An Antibody at an Acidic, Proline-Rich Site: A Worked Example

The target is Lj965 prophage protein, here perhaps a single domain of it. The site joins strand residues to neighbouring loops and poses a mixed chemical problem. Prolines and a tyrosine offer nonpolar surface, several acidic side chains call for positive charge, and an arginine on the same face would repel it. A binder must place greasy, polar and charged groups side by side, each opposite a suitable partner. The structures and the verdicts on binding alike were computed from predicted models, not measured, so whether any of these antibodies binds is unknown.

Target: MRLKDSDLITVYLREPMNTQDDEGYSICGWGDPQPIRMNVQSAGGTVNAQLYGKDIKYIKTCKYQGDLLAEGHGEGFGVCLKVSSSSDPDYKITAIQEFSTHKNVTLERIKRDEQND

Starting antibody, heavy and light variable domains: VH: QVQLVQSGAEVKKPGSSVKVSCKASGGTFSDYAFSWVRQAPGQGLEWMGGIYPKYDFANYAQKFQGRVTITADESTSTAYMELSSLRSEDTAVYYCARGDGDNFIGGLQYWGRGTLVTVSS VL: DIQMTQSPSTLSASVGDRVTITCRASEGIYIFLAWYQQKPGKAPKLLIYKATTLQSGVPSRFSGSRSGTEFTLTISSLQPDDFATYYCQQKGGGRLTFGGGTKVEIK

In silico complex, binder last:
């Protein structure tokens, strides 16, 4: 399977980083943006509806053909999808599945109400 | 076949700026990412920043944030690095280097010859 | 920025010796590490990328390995052409960093 360039968009990958504020407290930060190209679709279909229920609206199912993400490397990374590359990411990678010609990458929207701080 | 041709040596005074060019040949310019790396006399390699012309996007090393600007001109296949507020410790050879694609995971495969910038106090 | 601790800074060796150079990353960088060779007055030359992949045209006596955040360049039998300075370089978080370098000198 070969992804057509017209079906791809540029998104910005952000590695999670531990850092400290001026008072020495640990804070979760994000690394520098890395542009990547993916096919990004809203989740749909019966299987995803069973898996995510009403949360399906917060899920993106992506296809990726590159070397920056792999099973075991990229889960937990942030993605700037609807926000600028310098903003905190609005999505997080929760799954990567490798196939012979591409990778399926699952994005979940980061819900600010659930952060509680 | 890939060549990175850099502009010539420069002598600069402290407090001024320098802009070094890197003209690339071989392949489509916007398919590749470009880095700027400097080396002071007798010292190691120091990454300054890089640019992804396809995405109109640049990253900078933390040390140079605020003093360096990296740009690209696709119509001339040329990358530029401008370093401002020059100091004597900025005396170095400045290299441009190209990845093997639109990122750097394959390393910096092709290098220019370097541009000597001398900052005399 | 991720710090790369490269050791040793200088290494004296004879032709035929097995030479090992080490870089350790301050954070996880997966396999995104490259090794370069540099001779005086010349630009660096890429030897290895993705920790273990040999660049085209590089002799097979060069090899790379990874254990967690520790990366090794090995020259199995040092040749006269191998006396040079070697640098590791990581790519993580969109920024690159080089190790401090290892000068391999004639004993």
């Amino acid at each position: 399977m070969r992804l057509k360039d017209s079906d791809l968009i540029t998104v910005y990958l952000r590695e999670p980083m531990n850092t400290q504020d001026d008072e020495g407290y640990s804070i979760c930060g994000w690394g520098d943006p890395q542009p990547i190209r993916m096919n990004v679709q809203s989740a749909g279909g019966t299987v995803n509806a069973q898996l995510y229920g009403k949360d399906i609206k917060y899920i993106k199912t992506c296809k990726y053909q590159g070397d920056l993400l792999a099973e075991g490397h990229g889960e937990g990374f942030g993605v700037c999808l609807k926000v600028s590359s310098s903003s905190d990411p609005d999505y997080k990678i929760t799954a990567i599945q490798e196939f012979s010609t591409h990778k399926n990458v699952t994005l979940e929207r980061i819900k600010r109400d659930e952060q509680n701080d | 076949q890939v060549q990175l041709v850099q502009s010539g040596a420069e002598v600069k005074k402290p407090g001024s700026s320098v802009k070094v060019s890197c003209k690339a040949s071989g392949g489509t310019f916007s398919d590749y990412a470009f880095s700027w790396v400097r080396q002071a006399p007798g010292q190691g390699l120091e990454w300054m920043g890089g640019i992804y012309p396809k995405y109109d996007f640049a990253n900078y090393a933390q040390k140079f944030q605020g003093r360096v600007t990296i740009t690209a001109d696709e119509s001339t296949s040329t990358a530029y690095m401008e370093l401002s507020s020059l100091r004597s410790e900025d005396t170095a050879v400045y290299y441009c280097a190209r990845g093997d694609g639109d990122n750097f995971i394959g390393g910096l495969q092709y290098w220019g010859r370097g541009t000597l910038v001398t900052v005399s106090s | 920025d991720i710090q790369m601790t490269q050791s040793p800074s200088t290494l004296s060796a004879s032709v035929g010796d097995r030479v090992t150079i080490t870089c350790r990353a301050s954070e996880g960088i997966y396999i995104f590490l490259a090794w370069y060779q540099q001779k005086p007055g010349k630009a660096p030359k890429l030897l290895i990328y993705k920790a273990t992949t040999l660049q085209s045209g590089v002799p097979s006596r060069f090899s790379g390995s990874r254990s967690g955040t520790e990366f090794t360049l090995t020259i199995s039998s040092l040749q006269p052409d191998d006396f040079a300075t070697y640098y590791c370089q990581q790519k993580g978080g969109g920024r690159l960093t080089f190790g401090g370098g290892t000068k391999v000198e004639i004993k």

Residues are numbered sequentially along each chain, not by an antibody scheme. In the starting model, heavy Tyr55 and Phe57, in the second heavy loop (CDR-H2), lay against target Pro35, with Tyr55 also touching Thr10 and Arg37, and Phe57 touching Tyr12 and Pro33. Nearby, heavy Tyr52 hydrogen-bonded to target Gln34. The light chain supplied two salt bridges, Lys50 to target Asp67 and Arg95 to target Asp32, while its Tyr30 and Phe32 met target His73. This was the first running best.

1. The first mutant carried heavy Tyr55Lys, in CDR-H2. It ranked far lower than the running best, which stayed unchanged. Tyr55 had packed on target Thr10, Pro35 and Arg37; the lysine mutant had no trustworthy predicted placement, so its new contacts cannot be read. A likely reason is that lysine gave up an aromatic surface and brought positive charge towards Arg37.

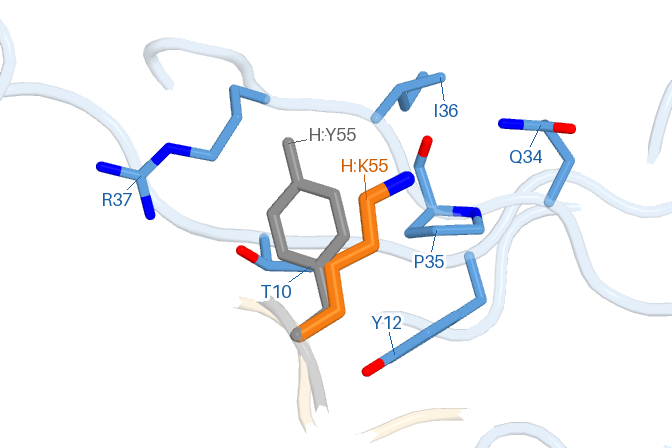
Heavy Tyr55Lys laid onto the earlier pose, with the old side chain gray, the new one orange and target Thr10, Tyr12, Gln34, Pro35, Ile36 and Arg37 blue. The close-ups each come from a single predicted structure, whose polar contacts are dashed; the text counts only contacts that most of the models share.

2. Next came heavy Phe57Tyr, two residues further along the same loop. The predicted effect was strongly negative, and the substitution was not kept. Phe57 had packed on target Tyr12, Pro33 and Pro35, and the mutant's interface could not be modelled with confidence. Tyrosine keeps the ring but adds a polar hydroxyl, which may have suited this largely nonpolar pocket poorly.

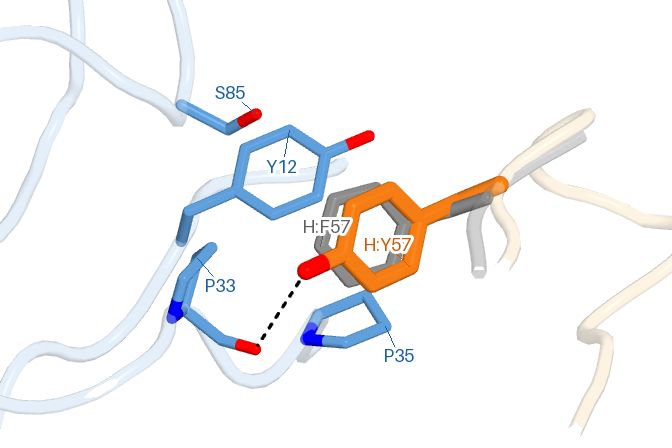
Heavy Phe57Tyr, with target Tyr12, Pro33, Pro35 and Ser85.

3. Heavy Asn59Asp, also in CDR-H2, exchanged a neutral amide for an acid of similar size. This mutant came out far behind in the prediction, leaving the running best in place. The Asn59 side chain had hydrogen-bonded to the backbone of target Pro33; no dependable pose showed what the aspartate did. Adding negative charge to a site already rich in acids probably hurt.

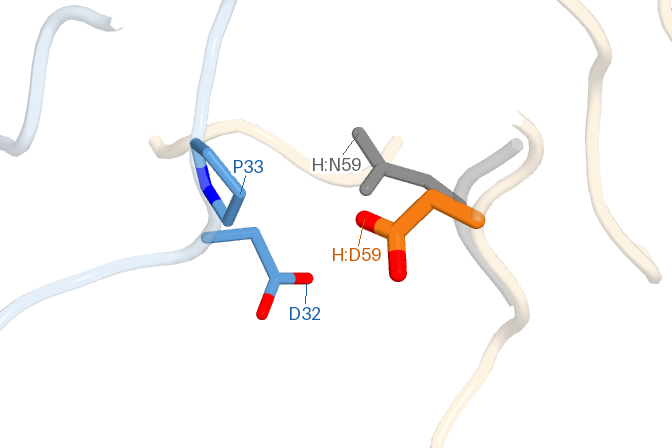
Heavy Asn59Asp laid onto the earlier pose, with target Asp32 and Pro33.

4. In the first light-chain loop (CDR-L1), the substitution was light Tyr30Leu. It was expected to reduce affinity greatly and was set aside. Tyr30 had packed on target His73, whereas the leucine mutant gave no reliable interface to inspect. Leucine is nonpolar but not aromatic, so the loss of a ring beside the histidine is a plausible cause.

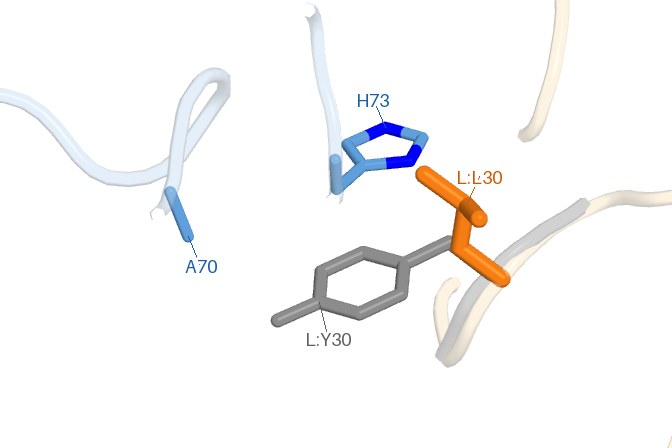
Light Tyr30Leu laid onto the earlier pose, with target Ala70 and His73.

5. Heavy Asn103Gln lengthened an amide side chain by one carbon in the third heavy loop (CDR-H3). The mutant was a better predicted binder and became the running best. Its contacts do not explain why: Asn103 had only grazed target Gln34, and Gln103 only grazed Pro35. Meanwhile heavy Tyr52 lost its hydrogen bond to Gln34, and heavy Phe57 its packing on Pro35.

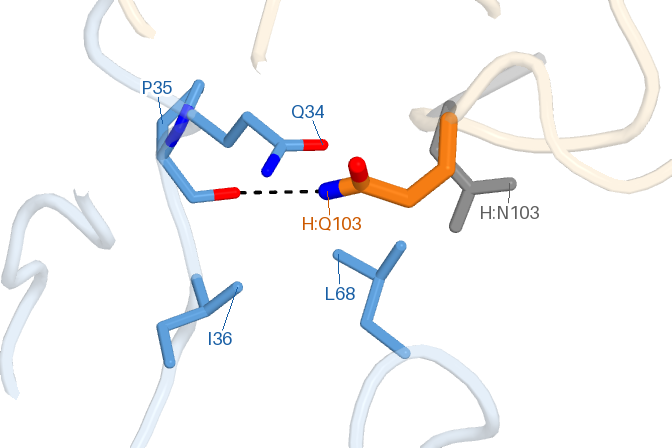
Heavy Asn103Gln, with target Gln34, Pro35, Ile36 and Leu68.

6. With Gln103 in place, heavy Tyr52Gln was tried in CDR-H2. It ranked far lower, and the running best stood. Tyr52 no longer held a steady contact with the target in this background, and the glutamine mutant had no credible pose. The contacts therefore leave the size of the drop unexplained, though an aromatic side chain was lost.

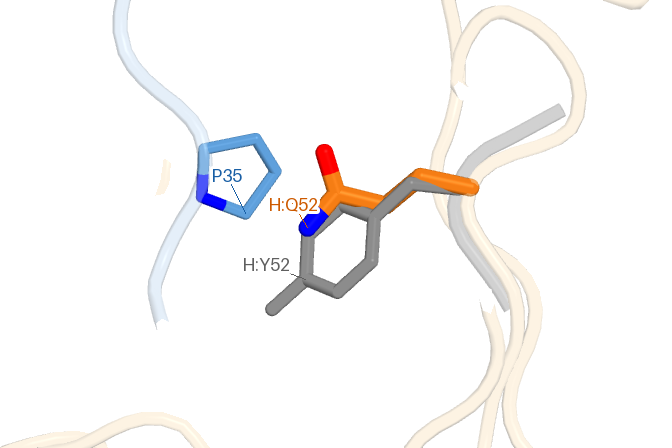
Heavy Tyr52Gln laid onto the earlier pose, with target Pro35.

7. Light Arg95His changed a basic residue in the third light loop (CDR-L3). The prediction placed this mutant far behind, so Arg95 was retained. Its starting salt bridge to target Asp32 was not steady in the current running best, and the histidine could not be placed confidently. Histidine is shorter and much less reliably charged than arginine, which may matter near an acid, but the contacts do not settle it.

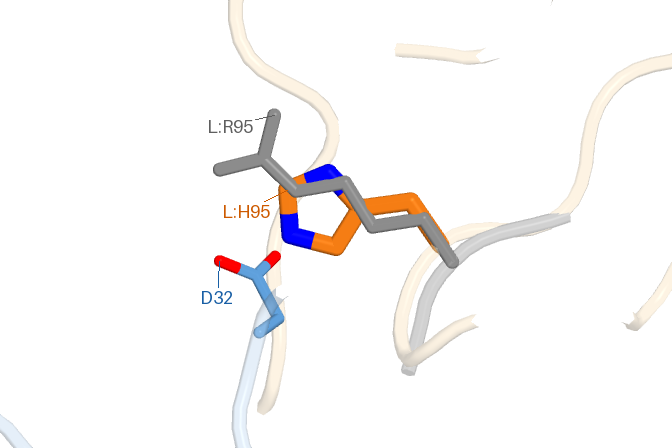
Light Arg95His laid onto the earlier pose, with target Asp32.

8. Heavy Lys54Trp put a large aromatic in CDR-H2. The mutant ranked about level with the running best and was not carried forward. Lys54 had made no steady contact; Trp54 packed on target Arg37, and heavy Phe57 regained its packing on Pro35. The added contacts brought no clear predicted gain, a reminder that more contact need not mean tighter binding.

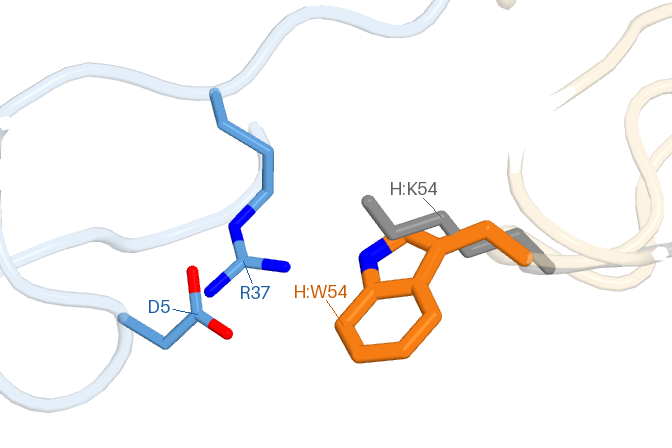
Heavy Lys54Trp, with target Asp5 and Arg37.

9. A double mutant joined heavy Tyr55Ser + light Glu27Asp. It was a poorer predicted binder, and neither substitution was kept. Tyr55 had lightly touched target Tyr12 and Pro35; in a shifted pose, Ser55 packed on Ser86 instead. Heavy Tyr52 gained packing on Pro33, and heavy Phe104 on Gln34. Light residue 27 had no steady contact before or after. Loss of the tyrosine's broad surface may have contributed, but the two effects cannot be separated.

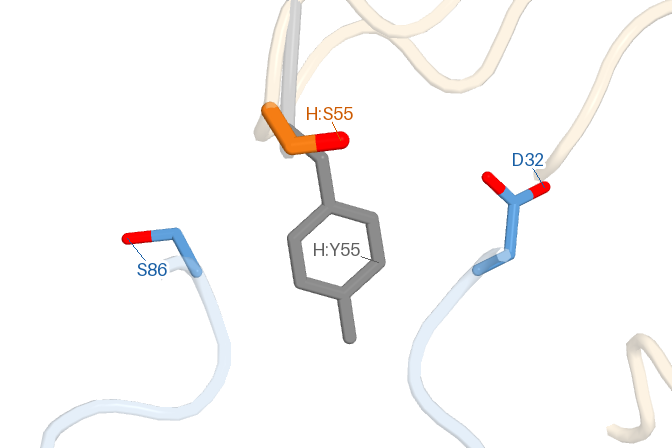
Heavy Tyr55Ser, with the old binder laid onto the new pose and target Asp32 and Ser86 shown.

10. Heavy Tyr55Val + light Gly93Ser followed, pairing CDR-H2 with CDR-L3. The predicted effect was strongly negative, so both original residues stayed. Tyr55 had grazed target Tyr12 and Pro35, while the backbone of Gly93 had hydrogen-bonded to Glu15. The mutant's pose was too uncertain to show what replaced them. Valine is nonpolar but much smaller than tyrosine, a possible weakness; the share due to Gly93Ser is unknown.

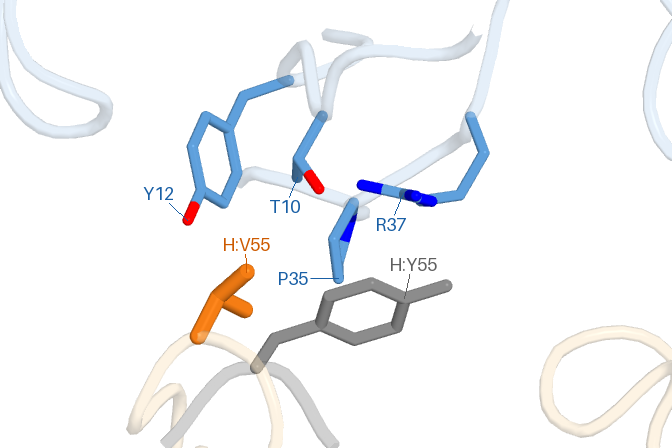
Heavy Tyr55Val, with target Thr10, Tyr12, Pro35 and Arg37.

11. Heavy Asn59Ser + light Lys50Val altered both chains. This mutant was expected to reduce affinity greatly and was rejected. Lys50, in the second light loop (CDR-L2), had formed a salt bridge with target Asp67, while Asn59 had no steady contact in this running best. No confident model showed the new arrangement. Valine cannot pair with an acid, which offers a likely partial reason, although the pair was not tested apart.

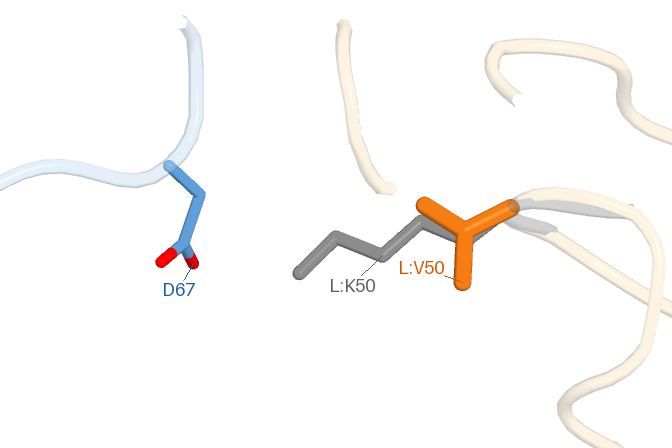
Light Lys50Val laid onto the earlier pose, with target Asp67.

12. Heavy Tyr55Asn + Phe57Trp changed two neighbours in CDR-H2. It came out far behind in the prediction, and the running best was unchanged. Tyr55 had touched Tyr12 and Pro35 lightly, and Phe57 had packed on Pro33; the mutant's contacts could not be resolved. Asparagine lacks tyrosine's ring and tryptophan is bulkier than phenylalanine, so either might have been at fault.

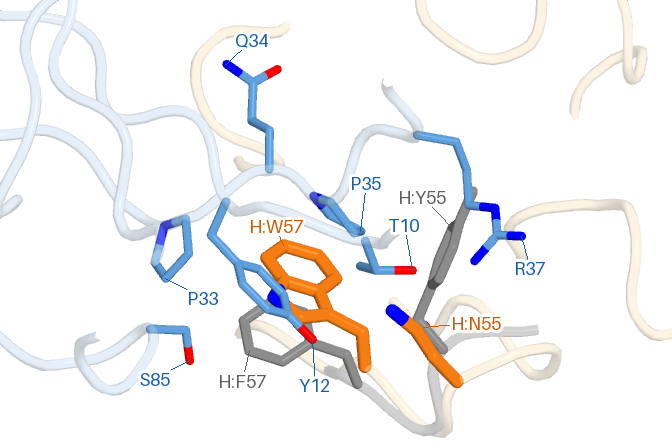
Heavy Tyr55Asn + Phe57Trp laid onto the earlier pose, with target Thr10, Tyr12, Pro33, Gln34, Pro35, Arg37 and Ser85.

13. Light Gly92Arg + Gly94Asn gave side chains to two glycines in CDR-L3. The mutant ranked higher and became the running best, carrying both substitutions forward. The glycines had barely met target Glu15 and Asp32. Arg92 now formed a salt bridge with Glu15, while the Asn94 side chain hydrogen-bonded to the backbone of Pro33 and packed on Gln34. The pose shifted, and Gly93 lost its backbone hydrogen bond to Glu15. Opposite charges meeting probably helped, but the credit belongs to the pair.

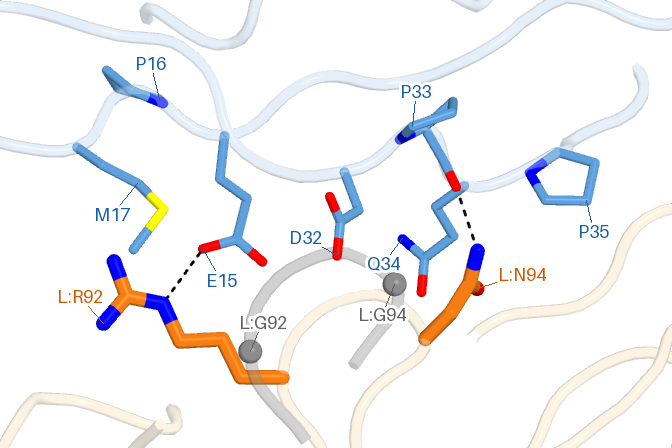
Light Gly92Arg + Gly94Asn, with target Glu15, Pro16, Met17, Asp32, Pro33, Gln34 and Pro35.

14. Heavy Lys54Trp was tried again in this new background. Here it ranked lower, and Lys54 remained. The lysine lay close to target Arg37, a pairing of like charges, and Trp54 replaced it with packing on that arginine. Removing an apparent repulsion thus brought no predicted benefit, and the listed contacts do not say why.

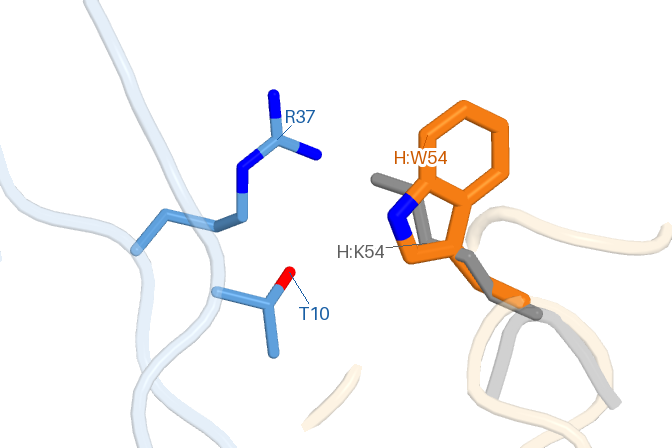
Heavy Lys54Trp in the new background, with target Thr10 and Arg37.

15. Heavy Phe57Met returned to the centre of CDR-H2. It was expected to enhance affinity and became the running best. Phe57 had packed only on target Pro33, but Met57 reached Tyr12, Pro33 and Pro35. Light Phe32 and Lys50 also gained packing on Asp67. Methionine is nonpolar and flexible, which may have let it fit among these residues.

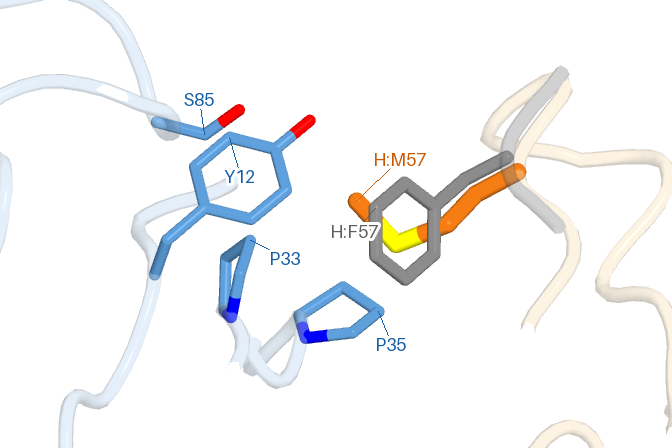
Heavy Phe57Met, with target Tyr12, Pro33, Pro35 and Ser85.

16. With Met57 present, heavy Lys54Trp was tested once more. The mutant was a poorer predicted binder, and the lysine was kept. Trp54 again packed on target Arg37 in place of the nearby like charge, but light Phe32 and Lys50 lost their packing on Asp67. Those losses may have outweighed the new contact.

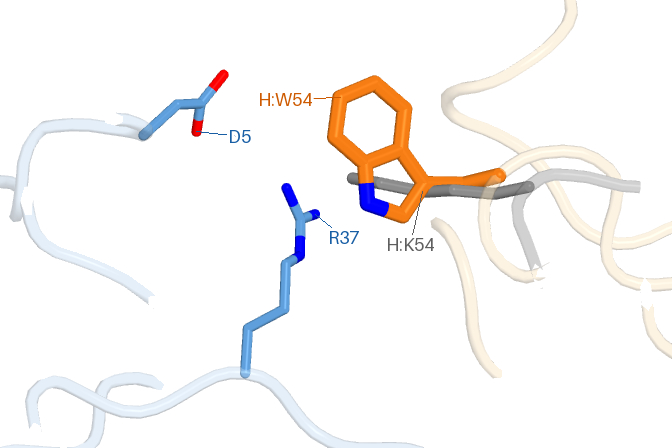
Heavy Lys54Trp alongside Met57, with target Asp5 and Arg37.

17. Light Gly93Gln placed a long polar side chain between Arg92 and Asn94. It came out behind in the prediction and was not adopted. Gly93 had only brushed target Glu15 and Gln34; Gln93 hydrogen-bonded to Glu15 and to the backbone of Asp32, and packed on Glu15 and Gly31. In exchange, heavy Met57 lost packing on Tyr12, light Phe32 on Asp67 and light Asn94 on Gln34. The larger side chain may have disturbed these neighbours.

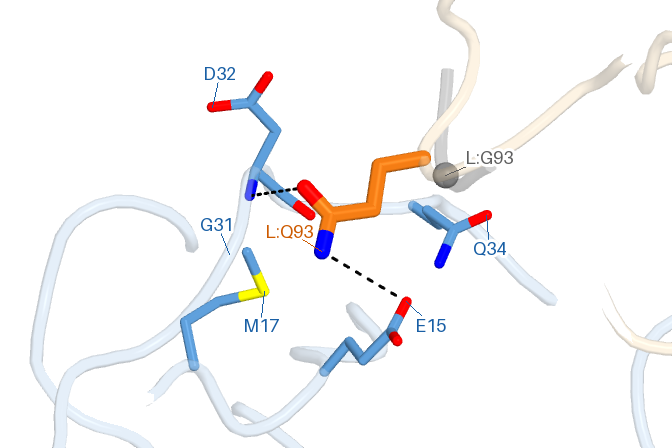
Light Gly93Gln, with target Glu15, Met17, Gly31, Asp32 and Gln34.

The overall best was the running best after heavy Phe57Met, which also carried heavy Asn103Gln and light Gly92Arg + Gly94Asn. It ranked far higher than the starting antibody, though its modelled interface was only moderately confident.

Final antibody, heavy and light variable domains: VH: QVQLVQSGAEVKKPGSSVKVSCKASGGTFSDYAFSWVRQAPGQGLEWMGGIYPKYDMANYAQKFQGRVTITADESTSTAYMELSSLRSEDTAVYYCARGDGDQFIGGLQYWGRGTLVTVSS VL: DIQMTQSPSTLSASVGDRVTITCRASEGIYIFLAWYQQKPGKAPKLLIYKATTLQSGVPSRFSGSRSGTEFTLTISSLQPDDFATYYCQQKRGNRLTFGGGTKVEIK

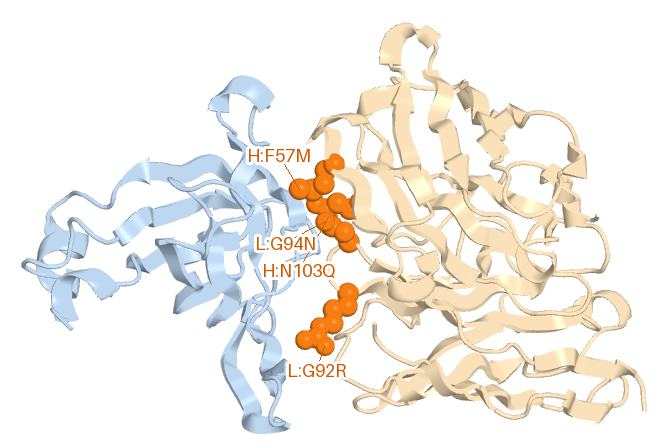
The whole final complex, with the target pale blue, the binder pale orange and the side chains that differ from the start as orange spheres.

What this target wants from a binder

The predictions favor a nonpolar centre flanked by positive charge. At heavy 57, flexible methionine suits target Tyr12, Pro33 and Pro35; tyrosine fared badly, and tryptophan failed only in a pair. Heavy 55 favors tyrosine against Thr10 and Pro35: lysine failed alone, while serine, valine and asparagine fell behind in combinations. Heavy 52 also favors tyrosine, for reasons the contacts leave unclear.

On the light chain, the acids favor basic partners: Lys50 for Asp67, Arg92 for Glu15 and Arg95 for Asp32. The evidence for 50 and 92 comes from paired substitutions. Asn94 complements Arg92 by reaching the Pro33 backbone and Gln34. Tyr30 is favored over leucine beside His73, and Gly93 over glutamine.

Heavy Gln103 is favored over asparagine; in the final model its side chain hydrogen-bonds to the Pro35 backbone and it packs on Leu68. Heavy Asn59 is best left alone, since aspartate fared badly and serine failed in a pair. The predictions advise against adding acid there, trimming the tyrosine at heavy 55, or trading heavy Lys54 for tryptophan merely to cover Arg37: that exchange was neutral once and unfavorable twice. A new contact is worth having only if its neighbours keep theirs.